The target is a stress-response A/B barrel domain-containing protein from Coleophoma: MADGKVIRVTMFKIPSKADQETILANYLTLSKTQLKDGKPYILSLEAGVAEDDPRSQGFTIVAKSVFKNMDDMKYYDTECAAHEKLKVGNKALGVEGLMTVFYSPSVVAGSA

The starting binder is a nanobody, numbered sequentially along its chain: EVQLVESGGGLVQAGGSLRLSCVASGINIDDLILAWYRQPPGNERDWVATISSSITEYADSVKGRFTVSRDNAKNTLYLQMNSLEPEDTATYYCWDVERDIWGQGTLVTVSS

A model of the two together, with the target as the first chain:
């Protein structure tokens, strides 16, 4: 079913619009600087502002990243210099909470 | 305006040591993600090491022999190379990962 890919989703409770713009810019920097063994390794990275919806529970920013396998996701989590820089930058922002999940897709469908 | 300039290369016998410098101008290196690469004669550039504010990472071929560091007061990135082998012969480059800016390189020749 799955092709070994691991998907990571992180959602942030960031009420300040200015801080939302800053974290998106920080994700753009991450996209340009992510390296493992000197090479880009993240298959896909997308981040954006959550649309207004009462079910969102205060989450305002969503980032989605796709990795070739769990080893690359774990590298991103604890060893990636670009991700470390992102985490340090986030400490200056008004982050009221976050949630991170990662998974291997069991169901894959679509027309894209 | 932004420049990286490597120096410290030269001829050294196997088993010897050298320290390379990469002096930055036009930018402050304090929080940058920086890398060392090398290009052996007639070959592609190979990754050597990456440094961020708290993370260092090394290619397997240099682990335990090379150490990357920075001196923020001198705006300088260093590569300490110990136990040099003829296979370490290359032009060494420093790289600002985000801006995609390379230095001009410094040649290291390791004789047997």
């Amino acid at each position: 079913m799955a092709d070994g890919k691991v998907i990571r989703v992180t959602m942030f409770k960031i009420p300040s619009k200015a801080d939302q713009e800053t974290i998106l810019a920080n994700y753009l920097t991450l996209s340009k600087t992510q390296l493992k063994d000197g090479k880009p390794y993240i298959l896909s990275l997308e981040a954006g502002v959550a649309e207004d919806d009462p079910r969102s529970q205060g989450f305002t920013i969503v980032a989605k990243s796709v990795f070739k396998n769990m080893d690359d996701m774990k590298y991103y989590d604890t060893e990636c210099a670009a991700h470390e820089k992102l985490k340090v930058g986030n400490k200056a922002l008004g982050v009221e909470g976050l949630m991170t999940v990662f998974y291997s897709p069991s169901v894959v469908a679509g027309s894209a | 305006e932004v420049q990286l300039v490597e120096s410290g290369g030269g001829l050294v016998q196997a088993g010897g040591s050298l320290r390379l410098s990469c002096v930055a101008s036009g930018i402050n290196i304090d929080d940058l993600i920086l890398a060392w690469y090398r290009q052996p004669p007639g070959n592609e550039r190979d990754w050597v090491a990456t440094i961020s504010s708290s993370i260092t990472e090394y290619a397997d071929s240099v682990k335990g022999r090379f150490t990357v560091s920075r001196d923020n007061a001198k705006n300088t990135l260093y590569l300490q190379m110990n136990s040099l082998e003829p296979e370490d012969t290359a032009t060494y480059y420093c790289w600002d990962v985000e801006r995609d800016i390379w230095g001009q390189g410094t040649l290291v020749t390791v004789s047997s």

All structures here, and all verdicts on whether a substitution helps, harms or preserves binding, are computed rather than measured.

The first design is E98I: a far worse binder, by prediction. In the parent, Glu98 of the binder's CDR3 hydrogen-bonds to the target's Thr29, rests against Thr29 and Thr33, and forms a salt bridge with Lys85. Isoleucine can make neither polar interaction, and the variant finds no reliable binding pose. The lost interactions may be responsible, or the branched side chain may fit poorly here. The starting design remains the parent.

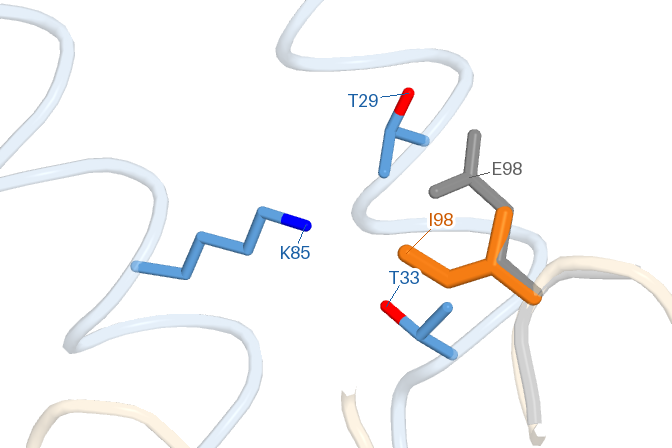
E98I is laid onto the parent's pose, with the old side chain in gray, the new one in orange, and target residues Thr29, Thr33 and Lys85 in blue. Only one of the repeated predictions is pictured each time, with dashes for its possible hydrogen bonds; only those that persist from model to model count as bonds in the text.

All told, the S53T variant is predicted to bind the target about as well as the parent does. Ser53, in the binder's CDR2, has no consistent contact with the target, and threonine only grazes the target's Glu84. An extra methyl group seems to add too little to matter, and serine stays.

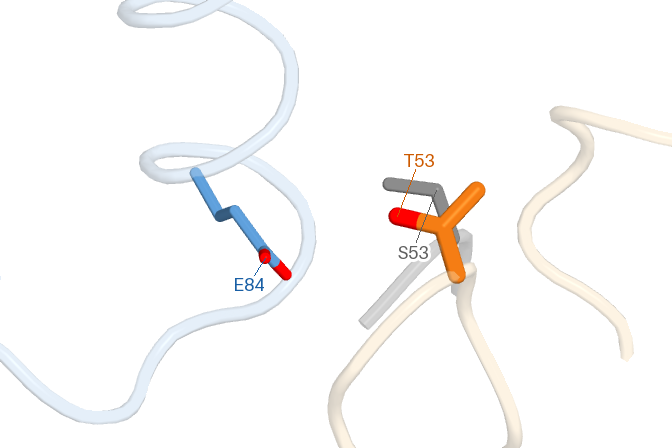
S53T is shown beside the target's Glu84.

In the I55T variant, the binder's modelled hold on the target is essentially unchanged. Ile55 of CDR2 lies against the target's Glu79, Ala81 and Glu84, whereas the smaller threonine just brushes Ala81. Binder Ser52 also loses its contact with Ala81, and binder Glu98 its salt bridge. In exchange, the binder's Ile33 meets the target's Thr33, and Glu98 meets the target's Lys32. These gains and losses may cancel out. The substitution is not kept.

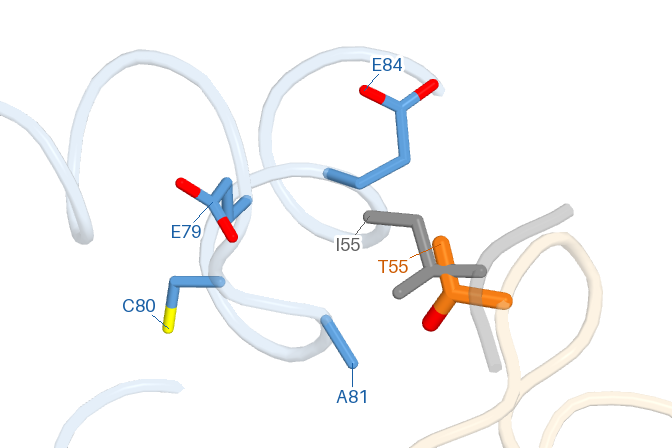
I55T is shown with target residues Glu79, Cys80, Ala81 and Glu84.

The E98R variant looks, in the prediction, like a much worse binder than the parent. A long, positive side chain replaces the glutamate that pairs with the target's Lys85 and hydrogen-bonds to its Thr29, and no dependable pose emerges. Repulsion from the lysine and crowding near the target's threonines are both plausible causes. The parent keeps Glu98.

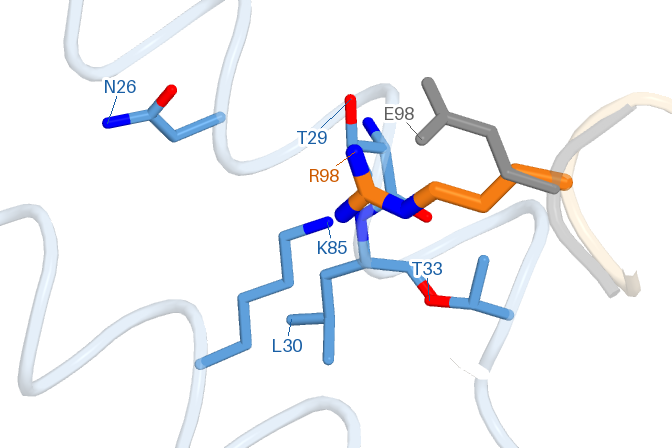
E98R is overlaid on the parent's pose, near target residues Thr29, Thr33 and Lys85.

Next comes V97R: a far weaker binder, as computed. Val97 of CDR3 sits against the target's Thr33 and Leu35, a pairing that suits a compact, nonpolar side chain. With arginine, the binder cannot be placed on the target with confidence. The site probably has little room for so long a residue and little to offset the cost of burying its charge. Valine is retained.

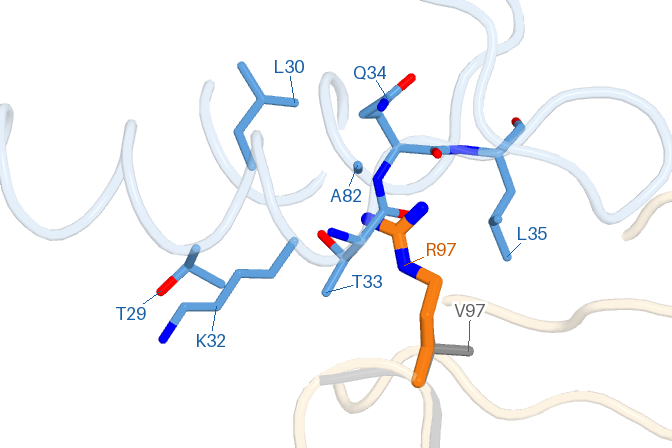
V97R is laid onto the parent's pose, among target residues including Lys32, Thr33, Leu35 and Ala82.

Overall, the E57W variant is expected to bind the target much more weakly. The binder's Glu57, in CDR2, leans on the target's Tyr75 and hydrogen-bonds to it, although it also lies near the like charge of the target's Asp37. Tryptophan removes that repulsion, yet leaves the binder without a convincing pose. Its double ring may be too bulky to fit while keeping a polar contact, and the substitution is dropped.

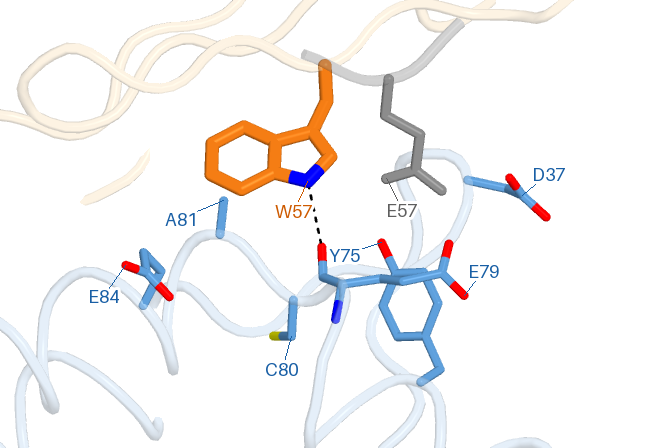
E57W is shown with target residues including Asp37, Tyr75 and Glu79.

In the S53L variant, the binder's predicted hold on the target is stronger. Where serine has no lasting contact, Leu53 makes a backbone hydrogen bond to the target's Glu84, and its neighbor Ser54 gains one too. The binder's Trp95 also settles against the target's Leu35, while Ile55 loses touch with target Ala81 and Glu98 loses its hydrogen bond to target Thr29. Because the new bonds come from the main chain, leucine probably helps by changing how CDR2 sits, which threonine apparently does not achieve. This design becomes the parent.

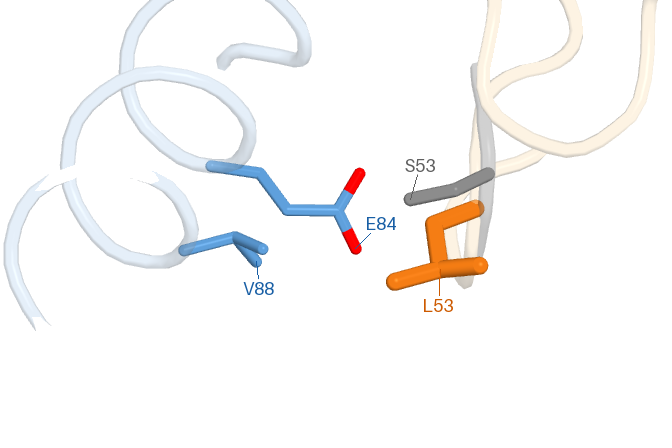
S53L is shown with the target's Glu84 and Val88.

As modelled, the S54T variant looks like neither a better nor a worse binder than the parent. Ser54 of CDR2 hydrogen-bonds to the target's Glu84 through both its backbone and its side chain. Threonine preserves both bonds and adds some packing against the same glutamate. This suggests that the shared hydroxyl and backbone matter more than the added methyl group. Serine stays.

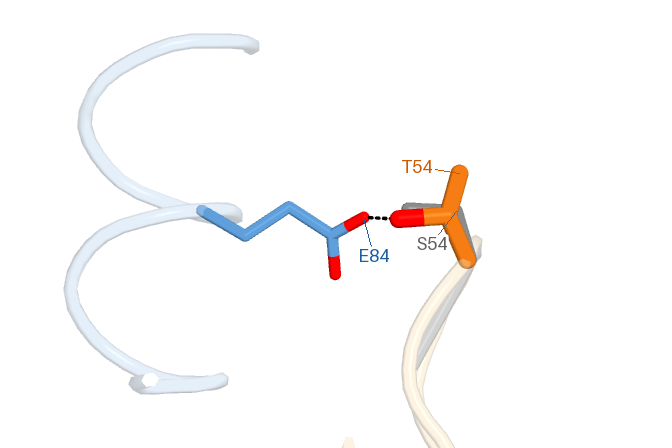
S54T is shown next to the target's Glu84.

The next design combines D31N/S52T/L53T/V97A: a far worse binder in the prediction. In the parent, Asp31 of CDR1 makes a backbone hydrogen bond to the target's Lys85. Binder Ser52 touches target Ala81, both it and Leu53 hydrogen-bond to target Glu84, and binder Val97 covers target Thr33 and Leu35. The variant has no trustworthy pose. Giving up the helpful leucine, enlarging residue 52 and shrinking residue 97 could each do harm, but their effects cannot be separated. None of these substitutions is kept.

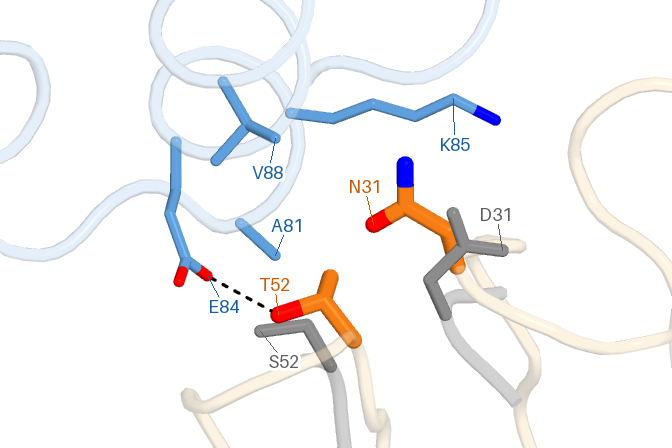
S52T and D31N are shown with target residues Ala81, Glu84, Lys85 and Val88.

Taken together, D31Y/L53V is predicted to make the nanobody bind far more weakly. The binder's Tyr31 keeps the backbone hydrogen bond to the target's Lys85, and Val53 keeps the one to the target's Glu84 while also pressing against that residue. Binder Ile55 gains a backbone bond to Glu84, and binder Trp95 parts from target Leu35. These modest shifts do not explain so large a decline. The parent is unchanged.

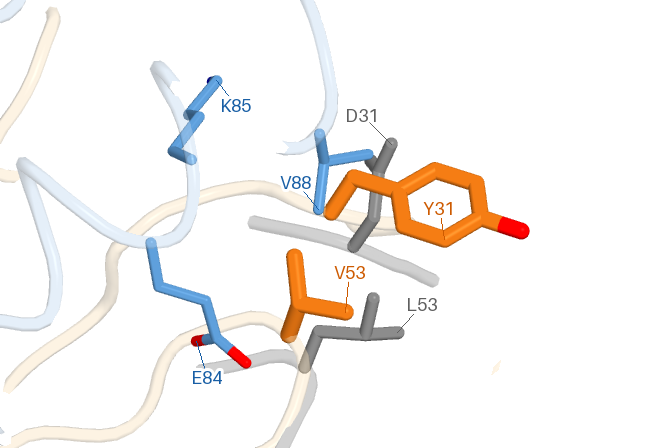
L53V and D31Y are shown with target residues Glu84, Lys85 and Val88.

In the L32D variant, the binder's computed grip on the target is stronger. Residue 32, in CDR1, only skims the target's Lys85, whether it is leucine or aspartate. Elsewhere, binder Glu98 loses its packing against target Thr33, so direct contacts do not account for the gain. Charges act at a distance, however, and an aspartate near a lysine may be more favorable than a hydrophobic side chain with little target surface to cover. L32D is carried forward with S53L.

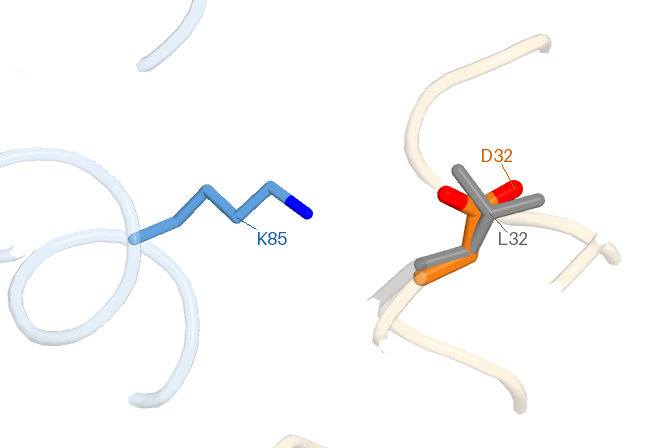
L32D is shown with the target's Lys85.

The S52G/E57H variant looks like a better binder than the parent, by prediction. In CDR2, Ser52 contacts the target's Ala81 and hydrogen-bonds to its Glu84, while glycine hardly reaches either. His57 still lies against target Tyr75, but trades glutamate's hydrogen bond to that tyrosine for one to the backbone of target Glu79. It also removes a negative charge from beside that acidic residue.

The packing shifts as well. Binder Ile33 meets target Thr33, and binder Leu53 meets target Lys85 and Val88, although Trp95 lets go of target Leu35. Histidine may relieve repulsion without tryptophan's bulk, and glycine may let the loop settle closer, but neither is tested alone. Both enter the parent.

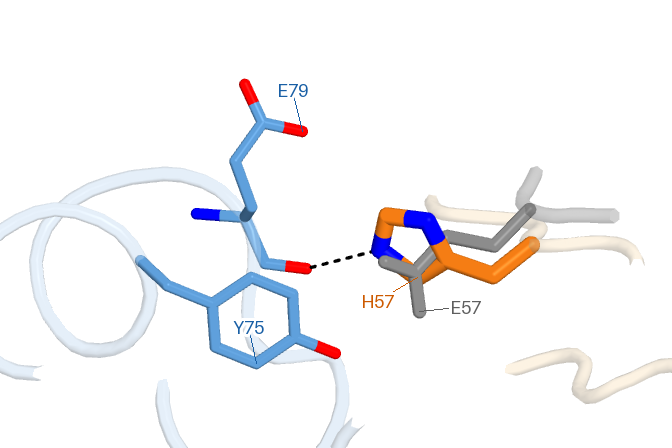
E57H is shown with the target's Tyr75 and Glu79.

On this new parent comes S54T again: no real change in predicted binding. As before, threonine keeps serine's backbone and side-chain hydrogen bonds to the target's Glu84 and adds packing against it. The two small hydroxyl residues appear interchangeable in both versions of CDR2, and Ser54 remains.

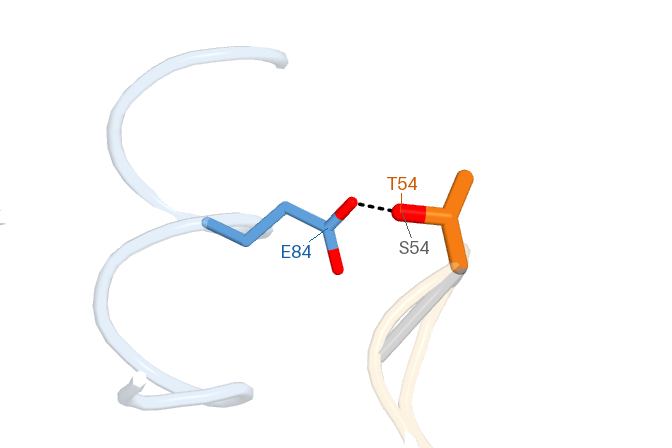
S54T is shown in the updated CDR2, beside the target's Glu84.

All told, the D30S variant is expected to bind the target much as the parent does. Neither aspartate nor serine at this CDR1 position makes a persistent contact with the target, which probably explains why removing the charge matters so little. The substitution is not adopted.

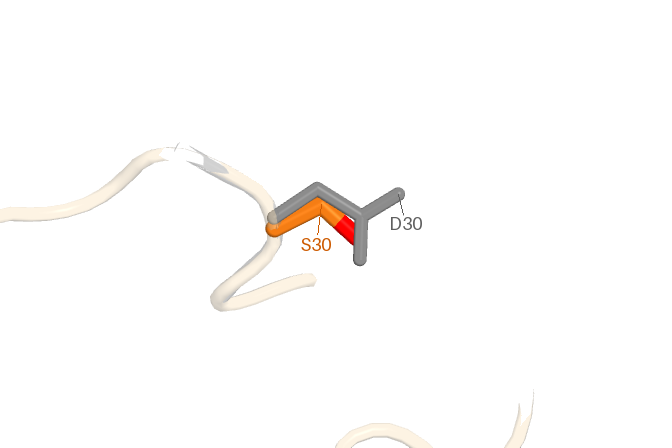
D30S is shown with no target residue near enough to be drawn.

In the D30S/D31G/E98P/R99N variant, the binder's hold on the target is predicted to be stronger. Residue 30 of CDR1 and residue 99 of CDR3 have no stable target contact before or after. Gly31 keeps aspartate's backbone hydrogen bond to the target's Lys85, an interaction that needs no side chain. Pro98 rests on target Thr33 but gives up glutamate's contacts with Thr29 and Lys85, including the salt bridge. The binder's Asp32, which also pairs with Lys85 in the current parent, loses that bridge too.

The contacts therefore do not explain the improvement, but they show that Glu98 is dispensable in this setting. Proline may stiffen CDR3 in a useful shape that isoleucine and arginine cannot supply. D30S is neutral on its own, and the other substitutions are not tested singly, so the credit goes to the group. All four are carried forward.

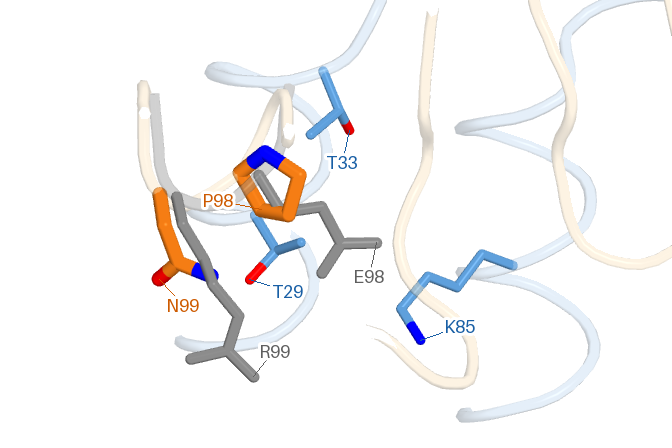
E98P and R99N are shown with target residues Thr29, Thr33 and Lys85.

The G52A variant looks, as computed, like a far worse binder than the parent. Gly52 of CDR2 makes only glancing contact with the target's Ala81 and Glu84, yet adding a methyl group leaves no credible pose. Size alone is an incomplete explanation, since earlier parents accommodate serine here. The remodelled loop may sit too close for a side chain or need glycine's backbone freedom, and alanine lacks the hydroxyl with which serine can bond to Glu84. Glycine stays.

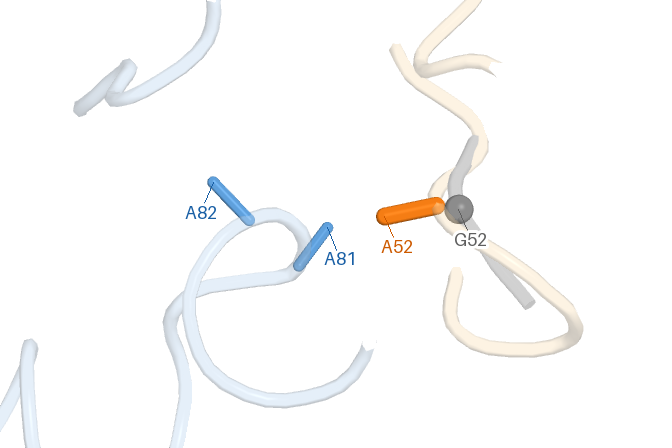
G52A is overlaid on the parent's pose, beside the target's Ala81 and Ala82.

The best design overall carries D30S/D31G/L32D/S52G/S53L/E57H/E98P/R99N. It is predicted to bind far better than the starting nanobody, and its interface is modelled with confidence.

Its sequence is: EVQLVESGGGLVQAGGSLRLSCVASGINISGDILAWYRQPPGNERDWVATIGLSITHYADSVKGRFTVSRDNAKNTLYLQMNSLEPEDTATYYCWDVPNDIWGQGTLVTVSS

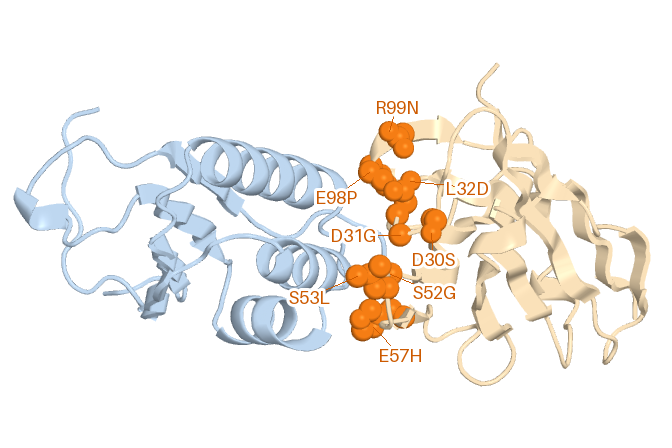
The whole final complex is shown with the target in pale blue, the binder in pale orange, and the side chains that differ from the start as orange spheres.

Against this target, the predictions favor a binder whose CDR2 fits closely along the helical surface from Glu79 to Val88. The target's Glu84 is the main polar anchor, taking backbone hydrogen bonds from binder residues 53, 54 and 55. Leucine is preferred at 53, where it also covers target Lys85 and Val88. Serine or threonine suits 54, and 55 accepts isoleucine or, at least in the starting design, threonine. Glycine at 52 and histidine at 57 are favored as a pair, with the histidine against target Tyr75 and bonded to the backbone of Glu79.

In CDR3, the predictions favor compact residues: valine at 97 against the target's Thr33 and Leu35, and proline at 98 when accompanied by the binder's Ser30, Gly31 and Asn99. CDR1 reaches target Lys85 through the backbone of residue 31, and aspartate does better than leucine at 32. The binder's Ile33 covers target Thr33, Ala81 and Ala82, while its framework residues Tyr37 and Trp47 hold the target's loop at Asp37 and Gly38. These last three binder positions are never varied, so their preferences are untested.

The predictions argue against arginine at 97 or 98, isoleucine at 98, tryptophan at 57 and alanine at 52, and against the combinations D31Y/L53V and D31N/S52T/L53T/V97A. Taken as a whole, they seem to favor well-seated loops, backbone hydrogen bonds and snug side chains over sheer bulk or the preservation of every salt bridge.